Interviewer: The target is SecB, the protein export chaperone from Rhodobacterales.
Target sequence: MQPDIQVAVSLDARKRPADHQYEVINKFKVTSKNKVNGDTLFLMELEYGGIFHVEGVADEQMHPFLLIECPRLLFPFIRRIISDVTRDGGFPPLNVDTVDFLALYRQELARRAAETQPAQVS
Starting nanobody, with residues counted straight along the chain: QVQLQESGGGLVQAGGSLRVSCAASGRTSDILSVAWFRQAPGKEREFLAAMNGGGSTKYGDSVRGRFTISRDYAKNSVDLQLDGLRPEDTAVYYCAAGLSVSLGTRVEDYEYWGQGTQVTVSS

A model of the two together, with the target as the first chain:
């Protein structure tokens, strides 16, 4: 049986008190459903964080650095954890496809540009 | 360390529009989110909108569809466009800055605050 796997990714970053230190957190929500009847087989939520020392990044570049480059560096560890936890839960180990963090970031920037028009926000 | 200054408030007729702006100075690299709140006399501060550096936004329910938060890169400010103003929108409008890219809706989610700018809507 091939389940229907949906992966939702959200990212957070926070400035730490120490100079030049930022915490970046990747949040993954994985839902597995039976393709035939839609029943949920499992739901997994993972928050994985790393602390990064960041110097020499201009203010306007900081947000893309924290939300593209830093999450990309954390992803291999997240991928391993998801595989291990699904296997330990009695399911086939789930290997999440590589996330294109640049594409996600570009989509958000395009959405923001549309929202600067005098229009309803959906 | 971080200082916030609002501008653009004033008197406007009901149905009119205003744009309020928030400029930050000091250690601006610490700021990862900016929000707008307002406080009418005798009421608690109310969340209006928030934005982070990547352009993610969140809006309060009472202002959805009427207010628009945006970044002005030429002025290096985070602005709130106030459209369809009503007398009940009369309040002091506050800019706030947070140390997280997450967009909280509570006053305690934000570490730095401006002094506020008055918006008065006449009937």
């Amino acid at each position: 049986m091939q389940p229907d796997i949906q992966v939702a990714v959200s990212l957070d970053a926070r400035k730490r008190p120490a100079d030049h230190q930022y915490e970046v957190i990747n949040k993954f929500k994985v839902t597995s459903k039976n393709k035939v009847n839609g029943d949920t087989l499992f739901l997994m939520e993972l928050e994985y964080g790393g602390i990064f020392h960041v110097e020499g990044v201009a203010d306007e570049q900081m947000h893309p650095f924290l939300l593209i480059e830093c999450p990309r560096l954390l992803f291999p560890f997240i991928r391993r954890i998801i595989s291990d936890v699904t296997r330990d839960g009695g399911f086939p180990p789930l290997n999440v496809d590589t996330v294109d963090f640049l594409a996600l970031y570009r989509q958000e920037l395009a959405r923001r540009a549309a929202e600067t028009q005098p229009a309803q926000v959906s | 360390q971080v200082q916030l200054q609002e501008s653009g408030g004033g008197l406007v007729q009901a149905g009119g529009s205003l744009r309020v702006s928030c400029a930050a100075s000091g250690r601006t690299s610490d700021i990862l989110s900016v929000a707008w709140f307002r406080q009418a006399p005798g009421k608690e501060r109310e969340f209006l909108a928030a934005m982070n550096g990547g352009g993610s936004t969140k809006y309060g329910d009472s202002v959805r569809g009427r207010f628009t938060i945006s970044r002005d890169y030429a002025k290096n400010s985070v602005d709130l466009q106030l459209d369809g103003l009503r007398p009940e929108d009369t309040a002091v409008y506050y800019c706030a800055a947070g140390l997280s890219v997450s967009l909280g809706t509570r006053v305690e989610d934000y570490e730095y605050w401006g002094q506020g700018t008055q918006v008065t809507v006449s009937s």
Every structure and every binding effect we discuss here is computed, not measured. Let's take T28I with G54A first. In the baseline, the binder's T28, in CDR1, hydrogen-bonds to the target's D59, and G54, in CDR2, makes a backbone hydrogen bond to the target's H63. Suppose someone swapped in both substitutions. Would that be an upgrade for binding?

Designer: No, the prediction is a downgrade, so the baseline stays as it is. The model doesn't settle on a reliable placement for this variant, so I can't say what I28 or A54 would touch. Isoleucine can't hydrogen-bond through its side chain, which probably costs the link to D59, and alanine adds bulk where glycine has none. The pair was changed together, so the blame can't be divided.

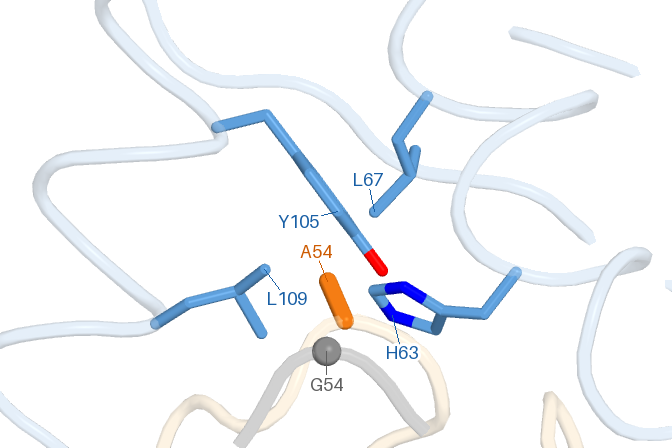
G54A laid onto the earlier design's pose, near target residues H63, L67, Y105 and L109, with the old side chain gray, the new one orange and the target blue. These views use one predicted model apiece and draw its polar contacts as dashes; the text follows the consensus of the predictions, so the two can differ.

Interviewer: Next is L32V with Y59F. The binder's L32, in CDR1, packs against R14, K15, Y22 and L66 of the target, while Y59, in CDR2, has no steady target contact. If we make both substitutions, do we lose affinity?

Designer: Yes, predicted affinity falls, and the baseline is unchanged. Again there is no dependable pose to read new contacts from. Valine is shorter than leucine, so it may fill that four-residue contact less well. That is only an inference, and Y59F came along with it, so its share is unknown.

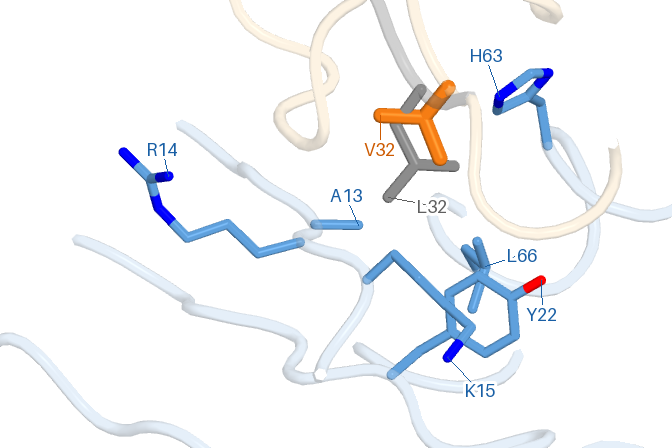
L32V in close-up, with target residues A13, R14, K15, Y22, H63 and L66.

Interviewer: Back to G54, still making its backbone hydrogen bond to H63, but now changed alone, to valine. I'm tempted to drop G54V from the panel. Would that mean missing a better binder?

Designer: No, drop it; binding is predicted to decline, and the baseline holds. The modelled variant has no trustworthy position on the target, so its contacts stay unknown. The likely problem is size: valine puts a branched side chain where glycine leaves room for the target to come close.

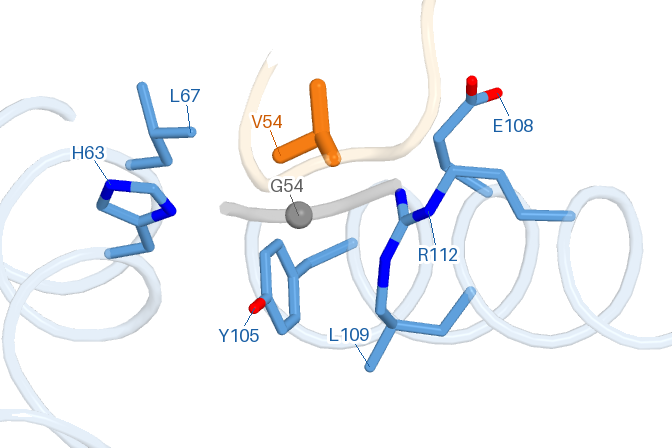
G54V in close-up, with target residues H63, L67, Y105, E108, L109 and R112.

Interviewer: Now CDR3. The binder's L99 packs on the target's K15 and pairs with it backbone to backbone. Is the L99T variant predicted to be the better binder here?

Designer: Yes, predicted better, and L99T joins the baseline. On paper the contacts are the same: T99 keeps both the backbone pairing and the packing on K15. So the contact list doesn't explain the gain. One plausible reason is polarity, since threonine's hydroxyl should sit more comfortably beside a charged lysine than leucine's greasy side chain does.

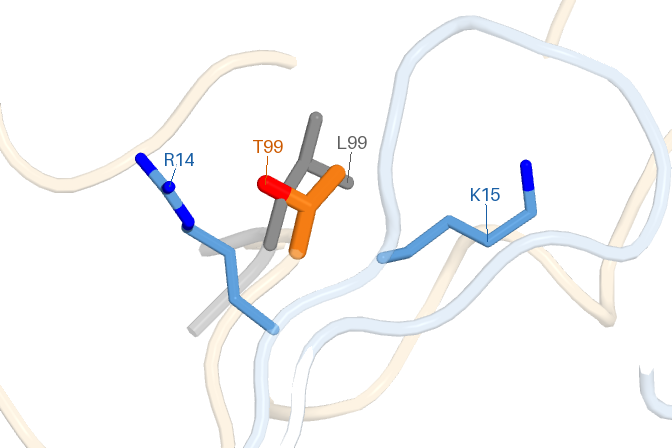
L99T in close-up, with target residues R14 and K15.

Interviewer: With T99 in place, G54 still holds its backbone hydrogen bond to H63. What happens to binding in the G54Y variant?

Designer: It likely goes down, and by a large margin. The baseline keeps its glycine. No convincing pose comes out for Y54, so any new contacts are a blank. Tyrosine is far bulkier than glycine, and the probable trouble is simply that there is no space for it against the target.

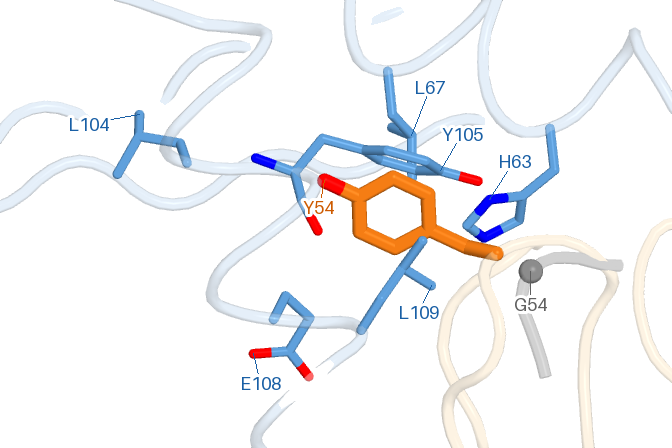
G54Y laid onto the earlier design's pose, with target residues H63, L67, L104, Y105, E108 and L109.

Interviewer: A little further along CDR2, the binder's T57 only grazes the target's R112 and T116. Suppose someone swapped in T57E. Would that be an upgrade for binding?

Designer: No, the prediction is more of a wash, so the baseline isn't replaced. E57 makes only a marginal contact, now with P118. The new negative charge isn't seen engaging R112, which may be why it brings no benefit. This position seems to lie at the rim of the interface, where a change of side chain matters little.

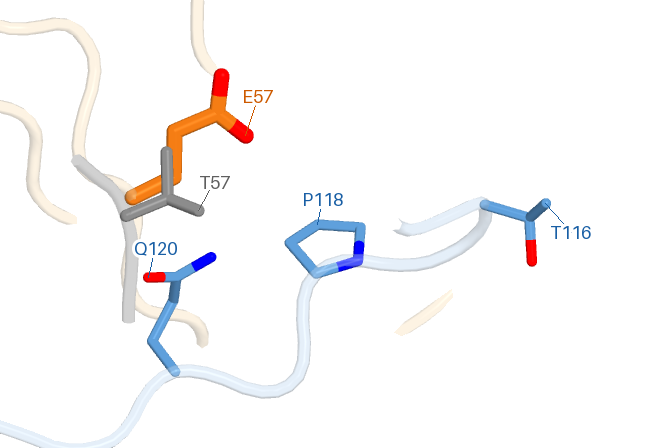
T57E in close-up, with target residues T116, P118 and Q120.

Interviewer: S29, in CDR1, makes a backbone hydrogen bond to the target's Y22. If we make S29W, do we lose affinity?

Designer: Yes, affinity is predicted to fall a long way, and the baseline keeps S29. The model gives no reliable placement for W29. The backbone could in principle make the same bond with any side chain, so I suspect bulk: tryptophan is much larger than serine and may stop the loop from coming close enough.

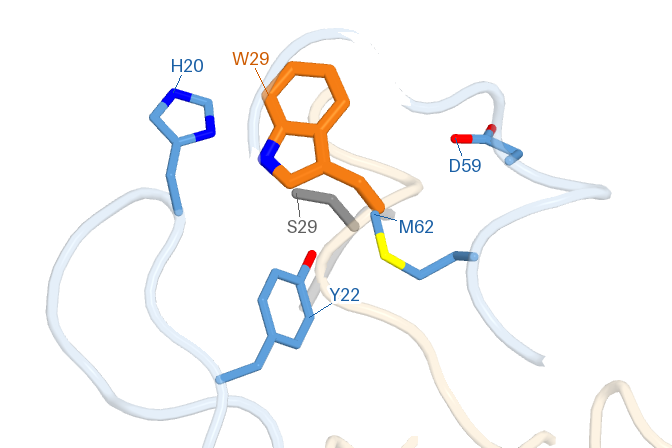
S29W in close-up, with target residues H20, Y22, D59 and M62.

Interviewer: Two CDR2 substitutions come together next, N52D and S56D. The binder's N52 packs on the target's H63, and S56 barely meets E108 and R112. I'm tempted to drop this pair from the panel. Would that mean missing a better binder?

Designer: Yes, keep it; it is predicted to bind better, and both substitutions enter the baseline. D52 still packs on H63, and adds a hydrogen bond to it and a salt bridge with R112. D56 also packs on R112 and forms a salt bridge with it. Negative side chains facing a positive arginine are the likely source of the gain, though this variant can't tell us which aspartate matters more.

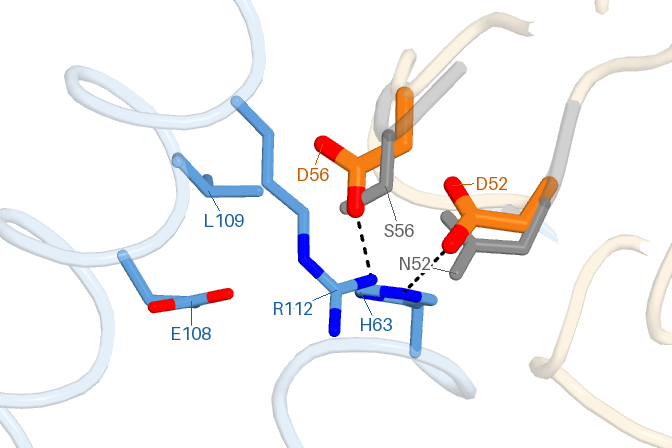
S56D and N52D in close-up, with target residues H63, E108, L109 and R112.

Interviewer: The next variant takes position 56 back to serine, D56S, and adds L103I in CDR3. D56 has that packing and salt bridge with R112, while L103 has no steady target contact. Is this variant predicted to be the better binder here?

Designer: Yes, predicted better, and both substitutions are carried forward. It's a surprise on the contacts, because S56 gives up the salt bridge and I103 touches the target no more steadily than L103 did. D52 keeps its own salt bridge with R112 but loses its hydrogen bond to H63. Elsewhere, the binder's R27 gains a hydrogen bond to the backbone of P17 and packs on D19, and Y73, in the framework, packs on D59. Those may help, but the contacts don't settle the cause, and the two substitutions aren't separated.

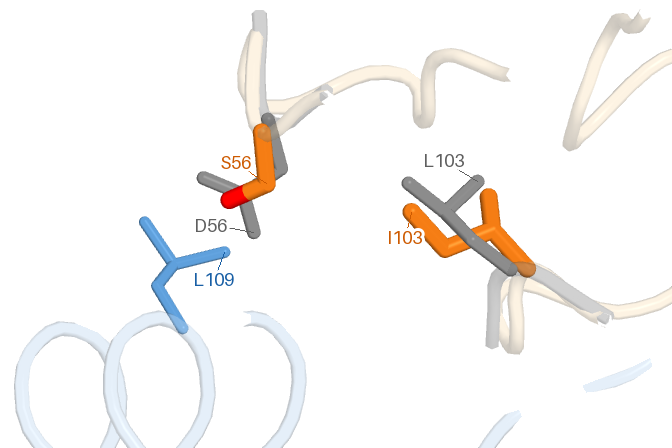
D56S and L103I, with the old binder laid onto the new pose and target residue L109 drawn.

Interviewer: Now D30S with V101R. In the current baseline the binder's D30 packs on K15 and forms a salt bridge with it. V101, in CDR3, packs on D12, A13, H63 and L67 of the target, and pairs with A13 backbone to backbone. What happens to binding in this variant?

Designer: It likely goes down, heavily, and the baseline stays put. No believable pose emerges, so the contacts of S30 and R101 are unknown. Serine has no charge to offer K15, and arginine is long and charged where valine sat partly against hydrophobic residues. Either could do harm, and this variant doesn't isolate them.

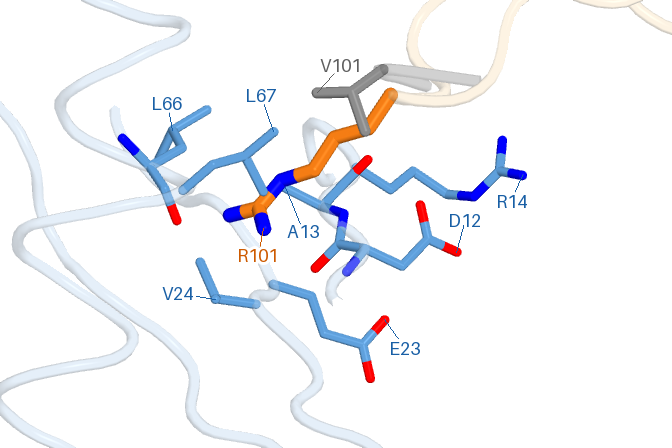
V101R laid onto the earlier design's pose, with target residues D12, A13, R14, E23, V24, L66 and L67.

Interviewer: V101 again, with the same contacts, but this time V101Y alongside G53L. The binder's G53, in CDR2, just brushes H63. Suppose someone swapped in both. Would that be an upgrade for binding?

Designer: No, a severe downgrade by prediction, with the baseline unchanged. The model can't place this one reliably either. Both substitutions put a larger side chain at the interface, so crowding is a fair guess, but which position suffers more is open.

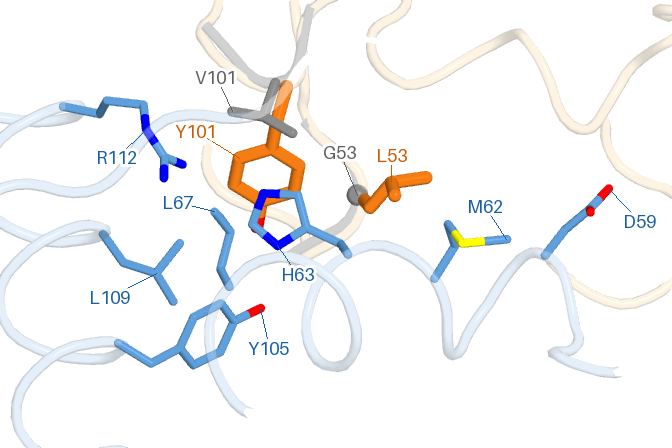
V101Y and G53L laid onto the earlier design's pose, with target residues D59, M62, H63, L67, Y105, L109 and R112.

Interviewer: D52N and T99L would restore the starting residues at two positions. D52 packs on H63 and has its salt bridge with R112; T99 packs on K15 and shares the backbone pairing. If we make both, do we lose affinity?

Designer: Yes, predicted affinity falls sharply, and the baseline keeps D52 and T99. N52 still packs on H63 but has no salt bridge, as expected for a side chain without charge. L99 shows the same contacts as T99. R27 loses its bond to the backbone of P17 and Y73 its packing on D59, while S100 gains packing on R14. The missing charge is the clearest suspect, but T99L may contribute.

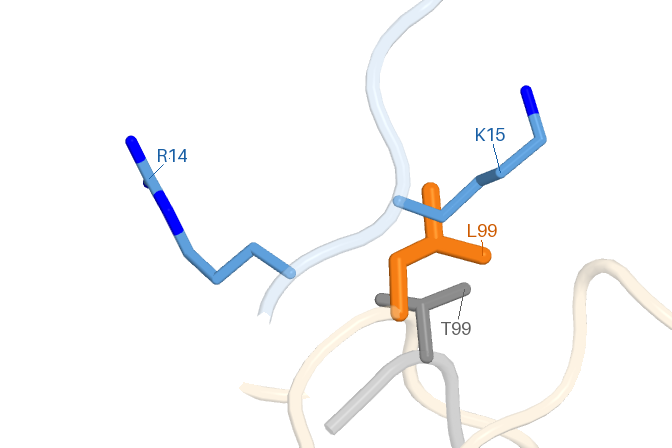
T99L in close-up, with target residues R14 and K15.

Interviewer: D30 on its own, then, with its packing and salt bridge to K15. I'm tempted to drop D30V from the panel. Would that mean missing a better binder?

Designer: No, drop it; binding is predicted to decline greatly, and D30 remains in the baseline. V30 still packs on K15, but the salt bridge is gone, because valine carries no charge. That is the likely main loss. R27 also loses its contacts with P17 and its packing on D19, L32 no longer packs on K15, and S100 picks up packing on R14.

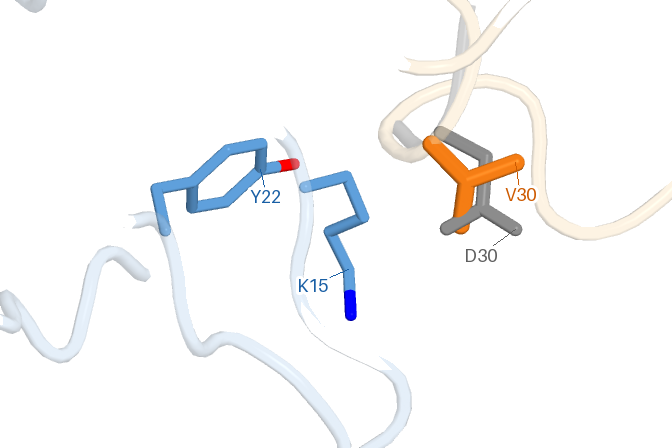
D30V in close-up, with target residues K15 and Y22.

Interviewer: A gentler change at 101 now: V101I, together with G53N. V101 has its packing on D12, A13, H63 and L67 plus the pairing with A13, and G53 only skims H63. Is this variant predicted to be the better binder here?

Designer: No, predicted far worse, so the baseline stands. I101 keeps the A13 pairing and most of the packing, but not that on D12. N53 now packs on H63, and D52 gains a hydrogen bond to H63. Against that, T28 loses its hydrogen bond to D59, Y73 its packing on D59, and R27 its packing on D19. Isoleucine's extra bulk may disturb the fit, but G53N could be equally responsible.

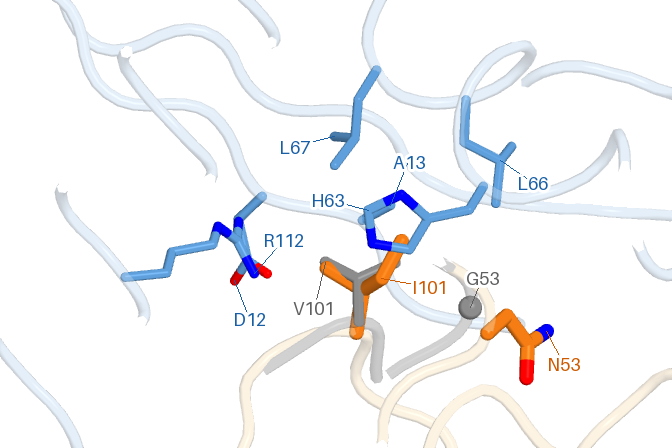
V101I and G53N in close-up, with target residues D12, A13, H63, L66, L67 and R112.

Interviewer: Let's isolate V101Y, then, starting from the same V101 contacts with D12, A13, H63 and L67. What happens to binding in that variant?

Designer: It likely goes down, again by a wide margin, and V101 stays in the baseline. There's no firm pose to give Y101's contacts. But with nothing else changed, tyrosine at 101 is enough to bring the predicted loss. Its size is the likeliest reason.

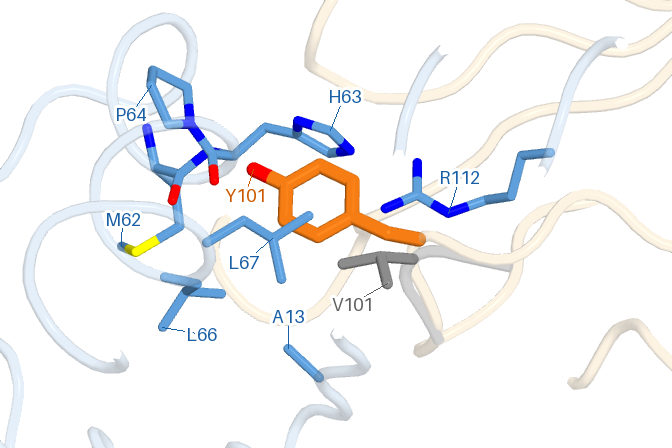
V101Y laid onto the earlier design's pose, with target residues A13, M62, H63, P64, L66, L67 and R112.

Interviewer: And D52 alone, which packs on H63 and forms the salt bridge with R112. Suppose someone swapped in D52M. Would that be an upgrade for binding?

Designer: No, a steep downgrade by prediction, and the baseline keeps D52. M52 packs on both H63 and R112, so contact isn't lacking. What's missing is the negative charge, and packing probably doesn't make up for it. R27 also loses its contacts with P17 and its packing on D19, and L32 its packing on K15.

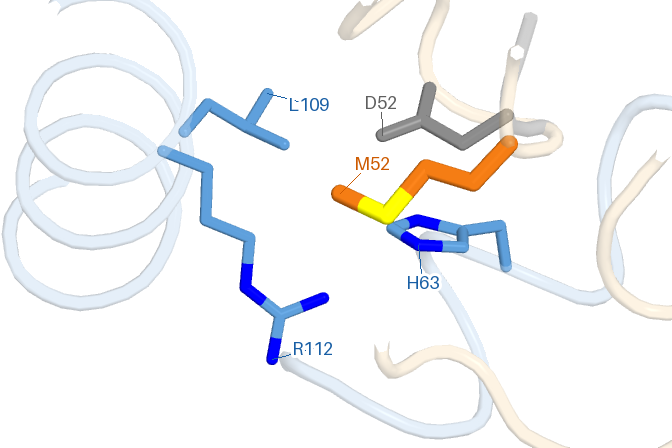
D52M in close-up, with target residues H63, L109 and R112.

Interviewer: So where does the baseline end up?

Designer: The best design is the one carrying N52D, L99T and L103I relative to the start, with position 56 back to its original serine. It is predicted to bind far better than the starting nanobody.
Final sequence: QVQLQESGGGLVQAGGSLRVSCAASGRTSDILSVAWFRQAPGKEREFLAAMDGGGSTKYGDSVRGRFTISRDYAKNSVDLQLDGLRPEDTAVYYCAAGTSVSIGTRVEDYEYWGQGTQVTVSS

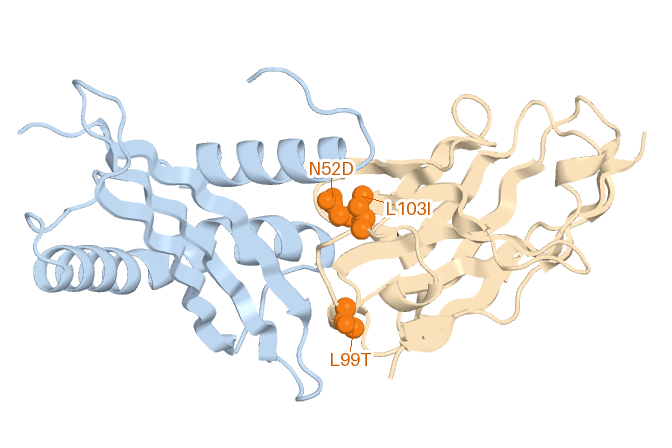
The whole final complex, target pale blue and binder pale orange, with the side chains that differ from the start as orange spheres.

Interviewer: What does this target want from a binder?

Designer: The predictions favor acids opposite its basic residues. Position 52 wants aspartate for R112, and position 30 wants aspartate for K15; uncharged replacements tested alone at either site lose heavily, even when they still pack. E111 has a similar salt bridge with R14, though it was never varied.

They also favor a close fit. Position 54 wants glycine, since every larger residue tried there fares worse, although alanine came with T28I. Position 101 wants valine against A13, H63 and L67: tyrosine fails alone, while arginine and isoleucine fail in company. Position 29 should stay small, judging by tryptophan alone.

Threonine looks better than leucine at 99, beside K15. Leucine at 32 and threonine at 28, which bonds to D59, look worth keeping, but their replacements were only tested in pairs. R27 reaches D19 and S102 reaches D12, both untested. Position 57 tolerates change, and the benefit of S56 with I103 remains unexplained.

What to avoid, then, is bulk at 29, 54 and 101, and the loss of negative charge at 30 and 52.